The target was a phosphotyrosine protein phosphatase I domain-containing protein from Actinomycetota.

Target sequence: MSVFRLLCMCTANQCRSPMAEALAAHQLLERGVDSVVVSSGMLEGGKPATAGSVNAMRNRSFDISMHQSQQIDSETIGAADLILTMERRHLTAIAELDVDAVQKAFPLKELAELAPIVGWRPAELSVTDWIRQANALRTPGAVLSRETRFDVADPMGGSKRNYAKAAEEISELLDTVFRFLFPVR

Starting minibinder sequence: MFTRFRFKTASGTRGRILLSEEVAREFRRYLAENGLDVPDDDNDIISSDAFLALFEQFAELRRRR

Predicted starting complex, target first:
Amino acid sequence: MSVFRLLCMCTANQCRSPMAEALAAHQLLERGVDSVVVSSGMLEGGKPATAGSVNAMRNRSFDISMHQSQQIDSETIGAADLILTMERRHLTAIAELDVDAVQKAFPLKELAELAPIVGWRPAELSVTDWIRQANALRTPGAVLSRETRFDVADPMGGSKRNYAKAAEEISELLDTVFRFLFPVR
Amino acid sequence: MFTRFRFKTASGTRGRILLSEEVAREFRRYLAENGLDVPDDDNDIISSDAFLALFEQFAELRRRR
């Protein structure tokens, strides 16, 4: 058995990445993918998910109330097969810890745009090789740019609607990525 | 039918392991053979460093099959 290892990352690990962790775990489960899913942030850990995130996820039948934030580190980066960030600027933090890991790290929106171009992963192509093909579509000089078009908006400090929109957007983007990476037969 | 394992390490790393029911059943058997009993409740967080070490050994053994 090959276990798929996913790291979801945002700034605080209190909003977007705990939601992504739970949503990804559910979608991977539905696709029959044995997996390990973790989430981390750039900031010092030990904080709960925000009330807005807990509420938004509860409305989607997910319980993230036990979440504790954790700061990204080299061990967690090294263990991952794929790293999904909520913003492009998060890739810089990954590069500072392990520059080679940038090759398996994508803003979630970016990979959702690249995945249809790579196409459905055939049974003979490994997950690692599919990710390498997605990375090969990127312009090397632009990977660590400061552009924001692939950012998932941070709902922190916002309304219930902002949190709900973030959860919905993350769910849709993950479904797109996994549809191509783990196609049904 | 999948089993979720929620875990926490002594270093504070948290995450979720998602296994198909068949693989989860084998993993629980492997854990028992190695002297570790884990809760059946999907909401319980497993706070054992031995748990992750045994999972990694289990995953490697199955990969070689």

All structures were computed, and the effects on binding are predictions that have not been tested by experiment.

## Variant 1: Phe7→Ala + Phe58→Asp

Phe7→Ala + Phe58→Asp ranked lower than the starting design, which remained the running best. The binder's Phe7, on its first strand, had rested against target Val36, and Phe58, on its second helix, against target Met1. The variant could not be placed reliably on the target. Losing aromatic cover for two hydrophobic residues was a plausible cause, although the mutations could not be judged separately.

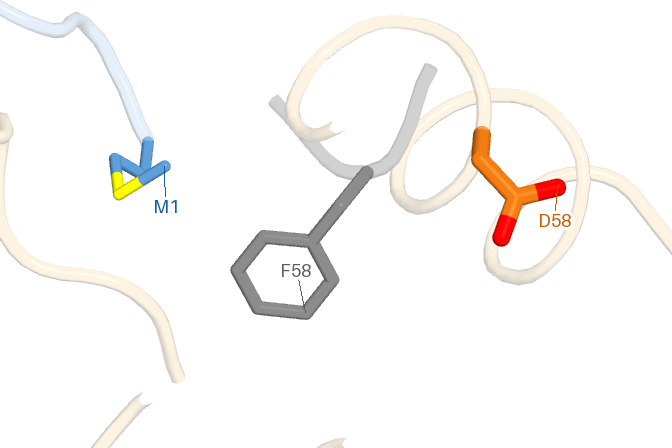
Phe58→Asp is overlaid on the earlier design's pose, with the old side chain in gray, the new one in orange and target Met1 in blue. These views use one predicted model apiece and draw its polar contacts as dashes; the text follows the consensus of the predictions, so the two can differ.

## Variant 2: Phe7→Lys + Arg63→Gln

Phe7→Lys + Arg63→Gln came out behind in the prediction. Binder Arg63 had only grazed target Met1, so suspicion fell mainly on position 7, where a charged lysine replaced the ring lying on target Val36. No dependable binding geometry emerged to confirm that reading.

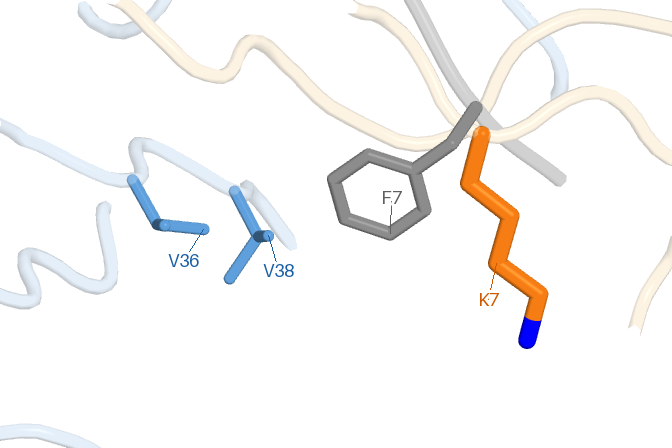
Phe7→Lys is shown with target Val36 and Val38.

## Variant 3: Thr13→His

Thr13→His left the ranking about where it was. On the binder's second strand, threonine had scarcely reached target Gln70, whereas histidine lay against it and formed a hydrogen bond to target Asp73. Polar groups give up bonds to water when they pair, which may explain why the added contacts brought no clear gain. Thr13 was retained.

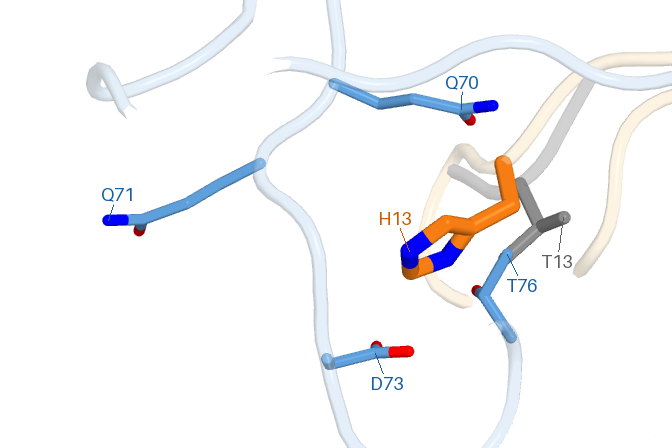
Thr13→His appears among target Gln70, Gln71, Asp73 and Thr76.

## Variant 4: Phe7→Arg

Phe7→Arg gave a poorer predicted binder. With the ring on target Val36 gone, the binder's placement again became uncertain. This single mutation showed that a change at position 7 was enough to do harm, probably because a valine side chain offers nothing to compensate for burying a charge.

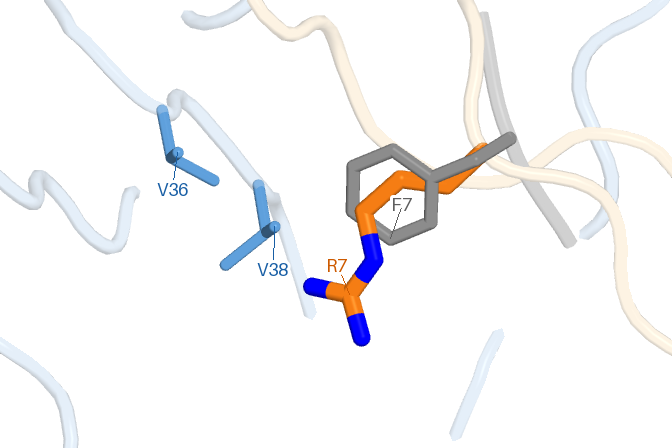
Phe7→Arg is drawn beside target Val36 and Val38.

## Variant 5: Leu18→Val

Leu18→Val ranked far higher and became the running best. Both residues sat on the second strand against Ala25 and Leu29 of a target helix, and both made a main-chain hydrogen bond with target Ser35, so the contacts did not explain the gain. Valine is shorter and favors strand conformations, and it may have fitted better among the neighboring residues this design had.

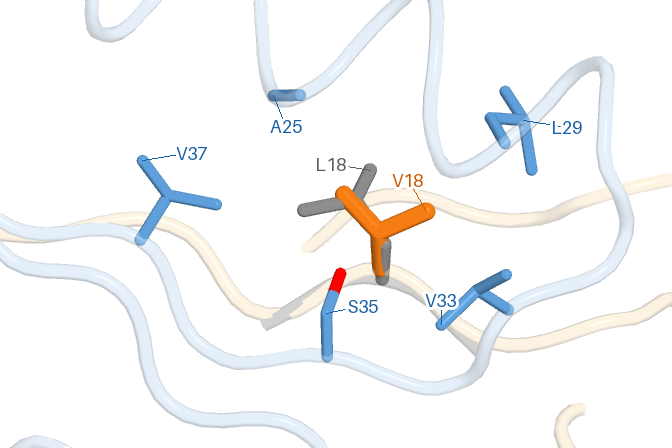
Leu18→Val is shown with target Ala25, Leu29, Val33, Ser35 and Val37.

## Variant 6: Phe7→Leu

Phe7→Leu, made on the Val18 design, was predicted to destabilize the complex. Where phenylalanine had packed against target Val36, leucine only brushed Val36 and Val38, and binder Ile45 also lost its contact with target Met66. Hydrophobicity alone therefore seemed insufficient at position 7, where the reach and flat face of the ring probably mattered.

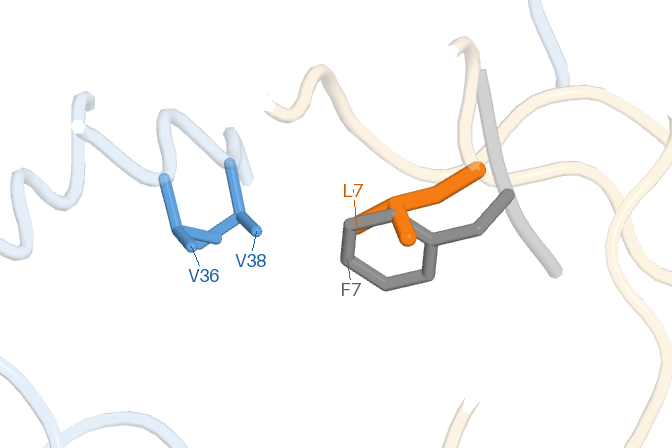
Phe7→Leu appears next to target Val36 and Val38.

## Variant 7: Phe2→Met + Phe7→Leu

Phe2→Met + Phe7→Leu was inferior by the score. Binder Phe2 had no consistent partner in the running best, and methionine reached target Leu29 and Gly32. However, Leu7 again hardly met target Val36, and binder Ile45 again parted from target Met66. Whatever the methionine contributed, it did not offset the cost already seen for Leu7 alone.

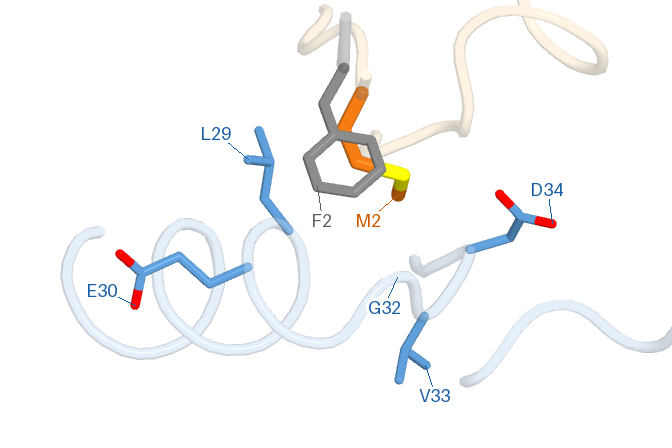
Phe2→Met is shown with target Leu29, Glu30, Gly32, Val33 and Asp34.

## Variant 8: Gly12→Leu

With Gly12→Leu, the design fell far behind in the prediction. Both residues made only glancing contact with target Gln70, which left the drop unexplained at the interface. Gly12 lay where a loop entered the binder's second strand, and glycine permits backbone angles that are costly for other residues, so leucine may have strained the binder's own fold.

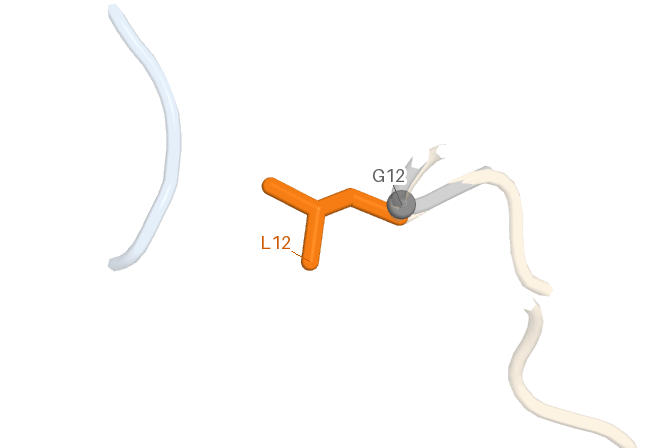
Gly12→Leu is shown with no target residue near enough to draw.

## Variant 9: Arg14→Lys + Gly15→Asn

Arg14→Lys + Gly15→Asn produced a much poorer predicted binder. Binder Arg14 had lain along target Gln68, with a backbone hydrogen bond to target Gln70, while Gly15 had lightly touched target Glu21, Val37 and Val38. The variant had no trustworthy pose. Because lysine preserved the charge, crowding by a new side chain at position 15 seemed the likelier problem, but neither mutation was tested alone.

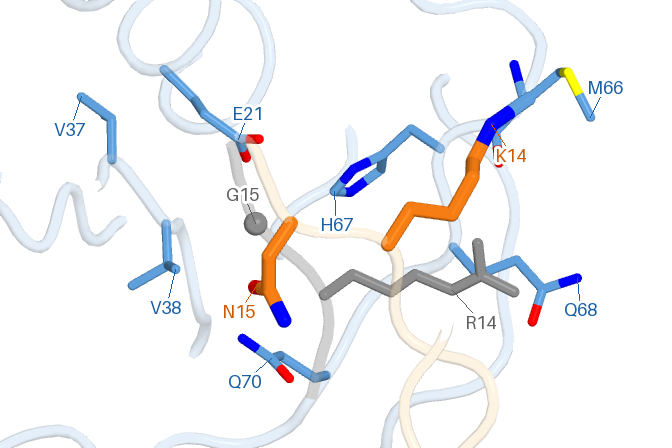
Arg14→Lys + Gly15→Asn is drawn with target Glu21, Val37, Val38, Met66, His67, Gln68 and Gln70.

## Variant 10: Phe2→Val + Arg14→Glu

Phe2→Val + Arg14→Glu came out roughly level with the running best and was not adopted. Position 2 lacked a steady contact before and after. Glu14 kept the packing against target Gln68 and the backbone hydrogen bond to target Gln70, and added a hydrogen bond to the main chain of Gln68. The tolerated charge reversal suggested that position 14 did not need to be positive.

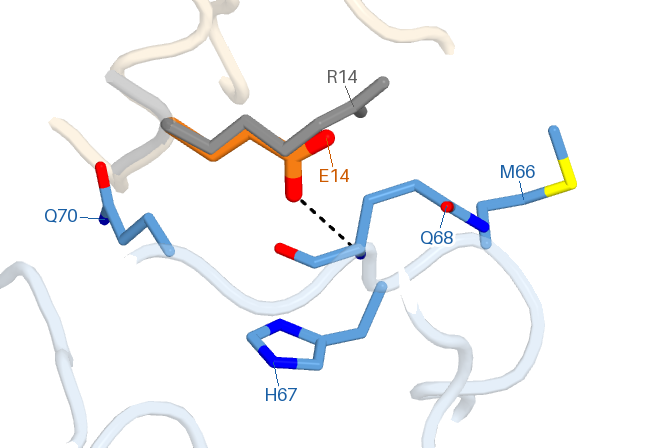
Arg14→Glu appears with target Met66, His67, Gln68 and Gln70.

## Variant 11: Thr3→Phe + Leu19→Arg

Thr3→Phe + Leu19→Arg ranked far lower. Binder Thr3 had just skimmed target Leu29, and Leu19 had leaned on target Asp34. A ring near leucine and an arginine near aspartate might sound complementary, yet no convincing bound arrangement was found. Either larger side chain could have disturbed the packing of the binder's strands, though the cause remained unresolved.

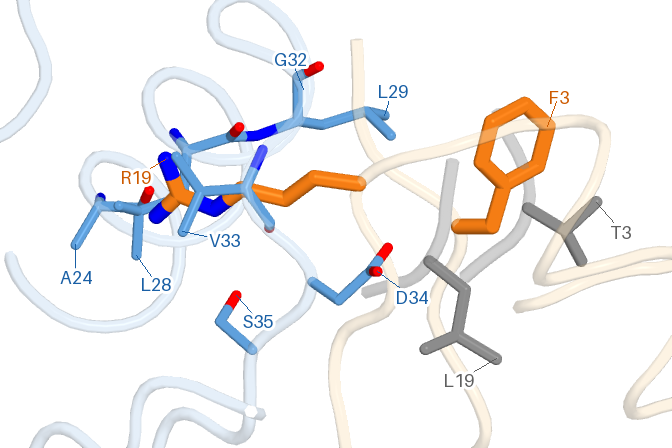
Thr3→Phe + Leu19→Arg is overlaid on the earlier design's pose, near target Ala24, Leu28, Leu29 and Gly32 through Ser35.

## Variant 12: Val23→Leu

Val23→Leu proved inferior by the score. Valine, on the binder's first helix, had contacted target Asp34, and leucine kept that contact while also reaching target Met1. The extra packing did not account for the decline, and it was a reminder that touching more of the target need not improve a design.

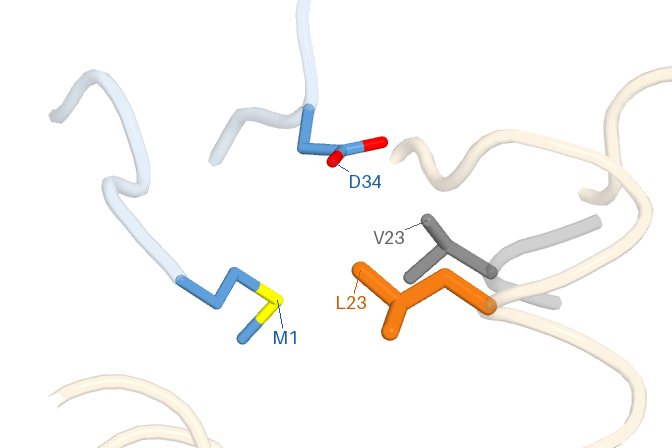
Val23→Leu is shown beside target Met1 and Asp34.

## Variant 13: Arg16→Thr + Ser20→Pro

Arg16→Thr + Ser20→Pro was predicted to stabilize the complex, and both mutations joined Val18 in the running best. Arg16 had packed against target Glu21 and Ala22 and formed a salt bridge with Glu21. Threonine, which suits strands, still touched Glu21, replaced the bridge with a hydrogen bond and preserved the backbone pairing with target Val37. Ser20 had hydrogen-bonded to target Asp34, whereas proline, which has neither a hydroxyl nor a backbone NH, settled against target Leu29.

The changes spread along the binder. Phe2 gained contact with target His26, Arg4 left target Leu29 to bond to the backbone of target Asp63, and Arg6 moved its hydrogen bond from that backbone to that of target Met66. Val18 lost its main-chain bond with target Ser35. The gain may have come from this wider reseating, and neither mutation could be credited alone.

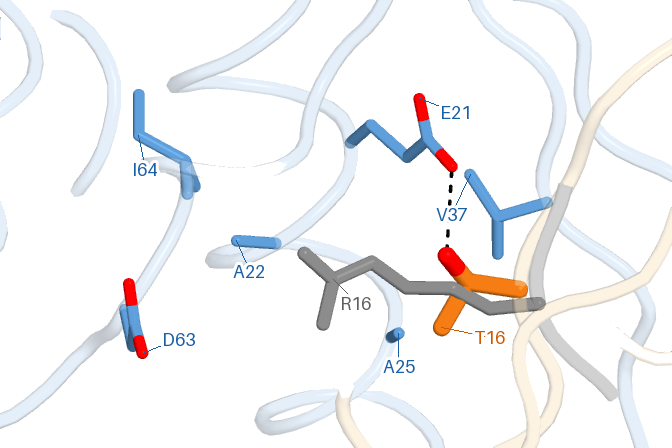
Arg16→Thr is drawn with target Glu21, Ala22, Ala25, Val37, Asp63 and Ile64.

## Variant 14: Ser11→Tyr + Glu56→Gly

Ser11→Tyr + Glu56→Gly ranked lower. In a binder loop, Ser11 had hydrogen-bonded to target Glu75, but tyrosine found no lasting partner. Glu56 had packed against target Val3 and formed a salt bridge with target Arg5, while glycine merely grazed target Ser2 and Val3. Binder Asn43 also lost its hydrogen bond to target Asp63. Any of these losses could have contributed, as could glycine's tendency to loosen a helix.

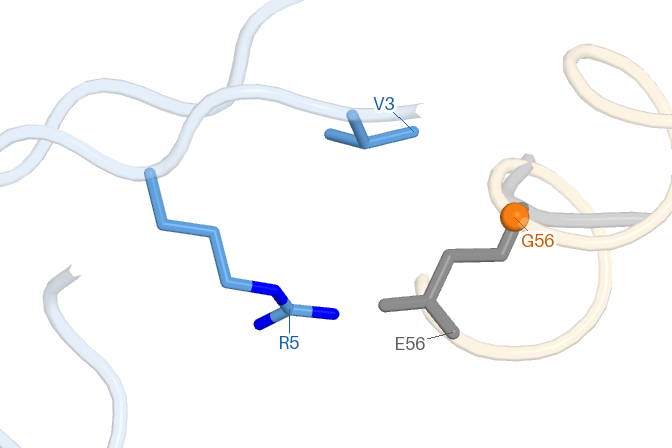
Glu56→Gly appears with target Val3 and Arg5.

## Variant 15: Glu56→Gln

Glu56→Gln made no appreciable difference to the prediction, and glutamate stayed. Glutamine maintained the packing against target Val3 and exchanged the salt bridge for hydrogen bonds to target Ser2 and Arg5. The negative charge thus appeared dispensable when a polar side chain of similar length took its place.

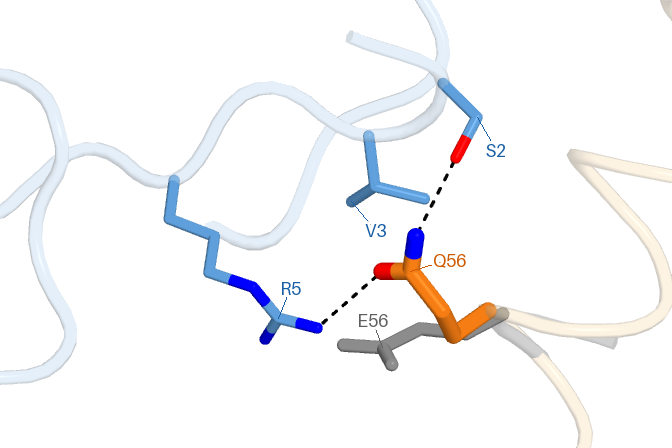
Glu56→Gln is shown with target Ser2, Val3 and Arg5.

## Variant 16: Ile17→Val + Val18→Leu

Ile17→Val + Val18→Leu came out ahead in the prediction and became the running best. Position 17 stayed against target Val36 despite losing a carbon. Leu18 covered target Ala25 and Leu29, as valine had, and also reached target His26.

This restored the leucine whose replacement had helped so much in variant 5. Binder positions 16, 17 and 20 now differed, however, and the original leucine had not packed against His26. The preferred size at position 18 may have depended on its neighbors, or Val17 may have supplied the gain.

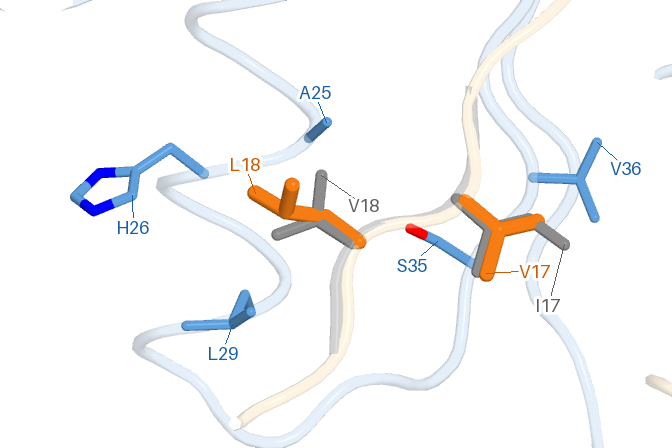
Ile17→Val + Val18→Leu is drawn with target Ala25, His26, Leu29, Ser35 and Val36.

## Variant 17: Arg6→Lys + Ala59→Pro

Arg6→Lys + Ala59→Pro was predicted to destabilize the complex severely. Arg6 had packed against target Met66 and hydrogen-bonded to its backbone, whereas lysine only brushed target Met66 and His67. Proline kept alanine's contact with target Asp34, but nearby binder Glu56 lost its packing against target Val3. Distortion of the second helix by proline and loss of the arginine's contacts were both plausible causes.

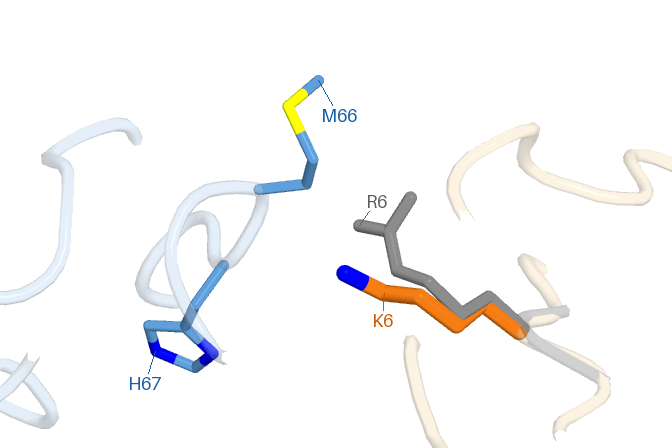
Arg6→Lys appears beside target Met66 and His67.

## Variant 18: Ala59→Ser

Ala59→Ser ranked about the same as the running best and was not carried forward. Serine remained against target Asp34 and added a hydrogen bond to it. That bond may have been offset by the cost of shedding water, or by serine's weaker preference for helices.

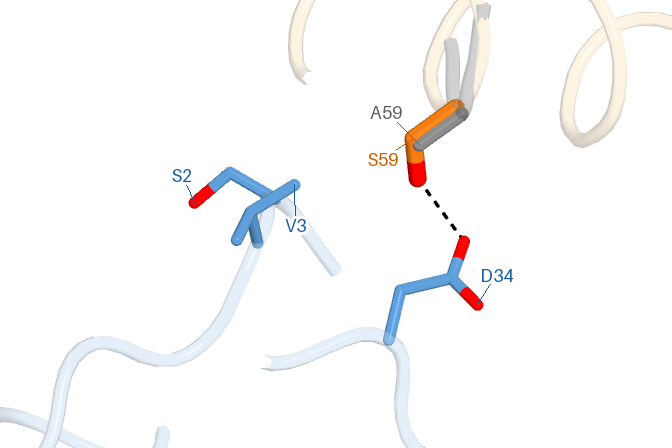
Ala59→Ser is shown with target Ser2, Val3 and Asp34.

## The overall best and its lessons

Variant 16 was the best design overall and ranked far higher than the start, with a confidently predicted interface. Its net changes were Arg16→Thr + Ile17→Val + Ser20→Pro, since position 18 had returned to leucine.

Final sequence: MFTRFRFKTASGTRGTVLLPEEVAREFRRYLAENGLDVPDDDNDIISSDAFLALFEQFAELRRRR

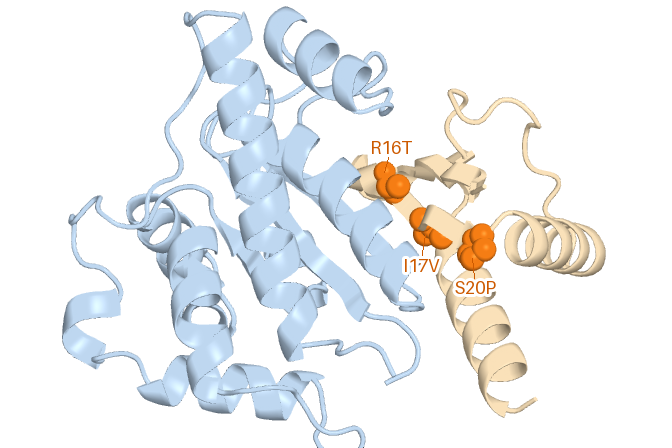
The whole final complex is shown with the target in pale blue, the binder in pale orange and the side chains that differ from the start as orange spheres.

The predictions favored a binder whose second strand paired with the target backbone at Val37, flanked by hydrophobic packing. Binder Phe7, Val17, Leu52 and Phe55 gathered around target Val36, while Phe2, Leu18 and Pro20 covered the target helix bearing Ala25, His26 and Leu29. Phenylalanine at position 7 was the clearest preference. Position 18 suited valine or leucine, with the choice apparently depending on its surroundings.

Around this center, the favored design used polar side chains: binder Thr16 met target Glu21, Ser11 and Thr13 met target Glu75 and Thr76, and Arg4 and Arg6 met the target backbone at Asp63 and Met66. There was latitude for histidine at binder position 13, glutamate at 14, glutamine at 56 and serine at 59, although their new hydrogen bonds brought no clear predicted benefit.

The predictions argued against leucine or a positive charge at binder position 7, and against leucine at 12 or 23. On the weaker evidence of paired mutations, they also favored keeping Gly15 small, preserving Thr3, Arg6, Ser11, Leu19 and Phe58, and avoiding glycine or proline where the second helix met the target.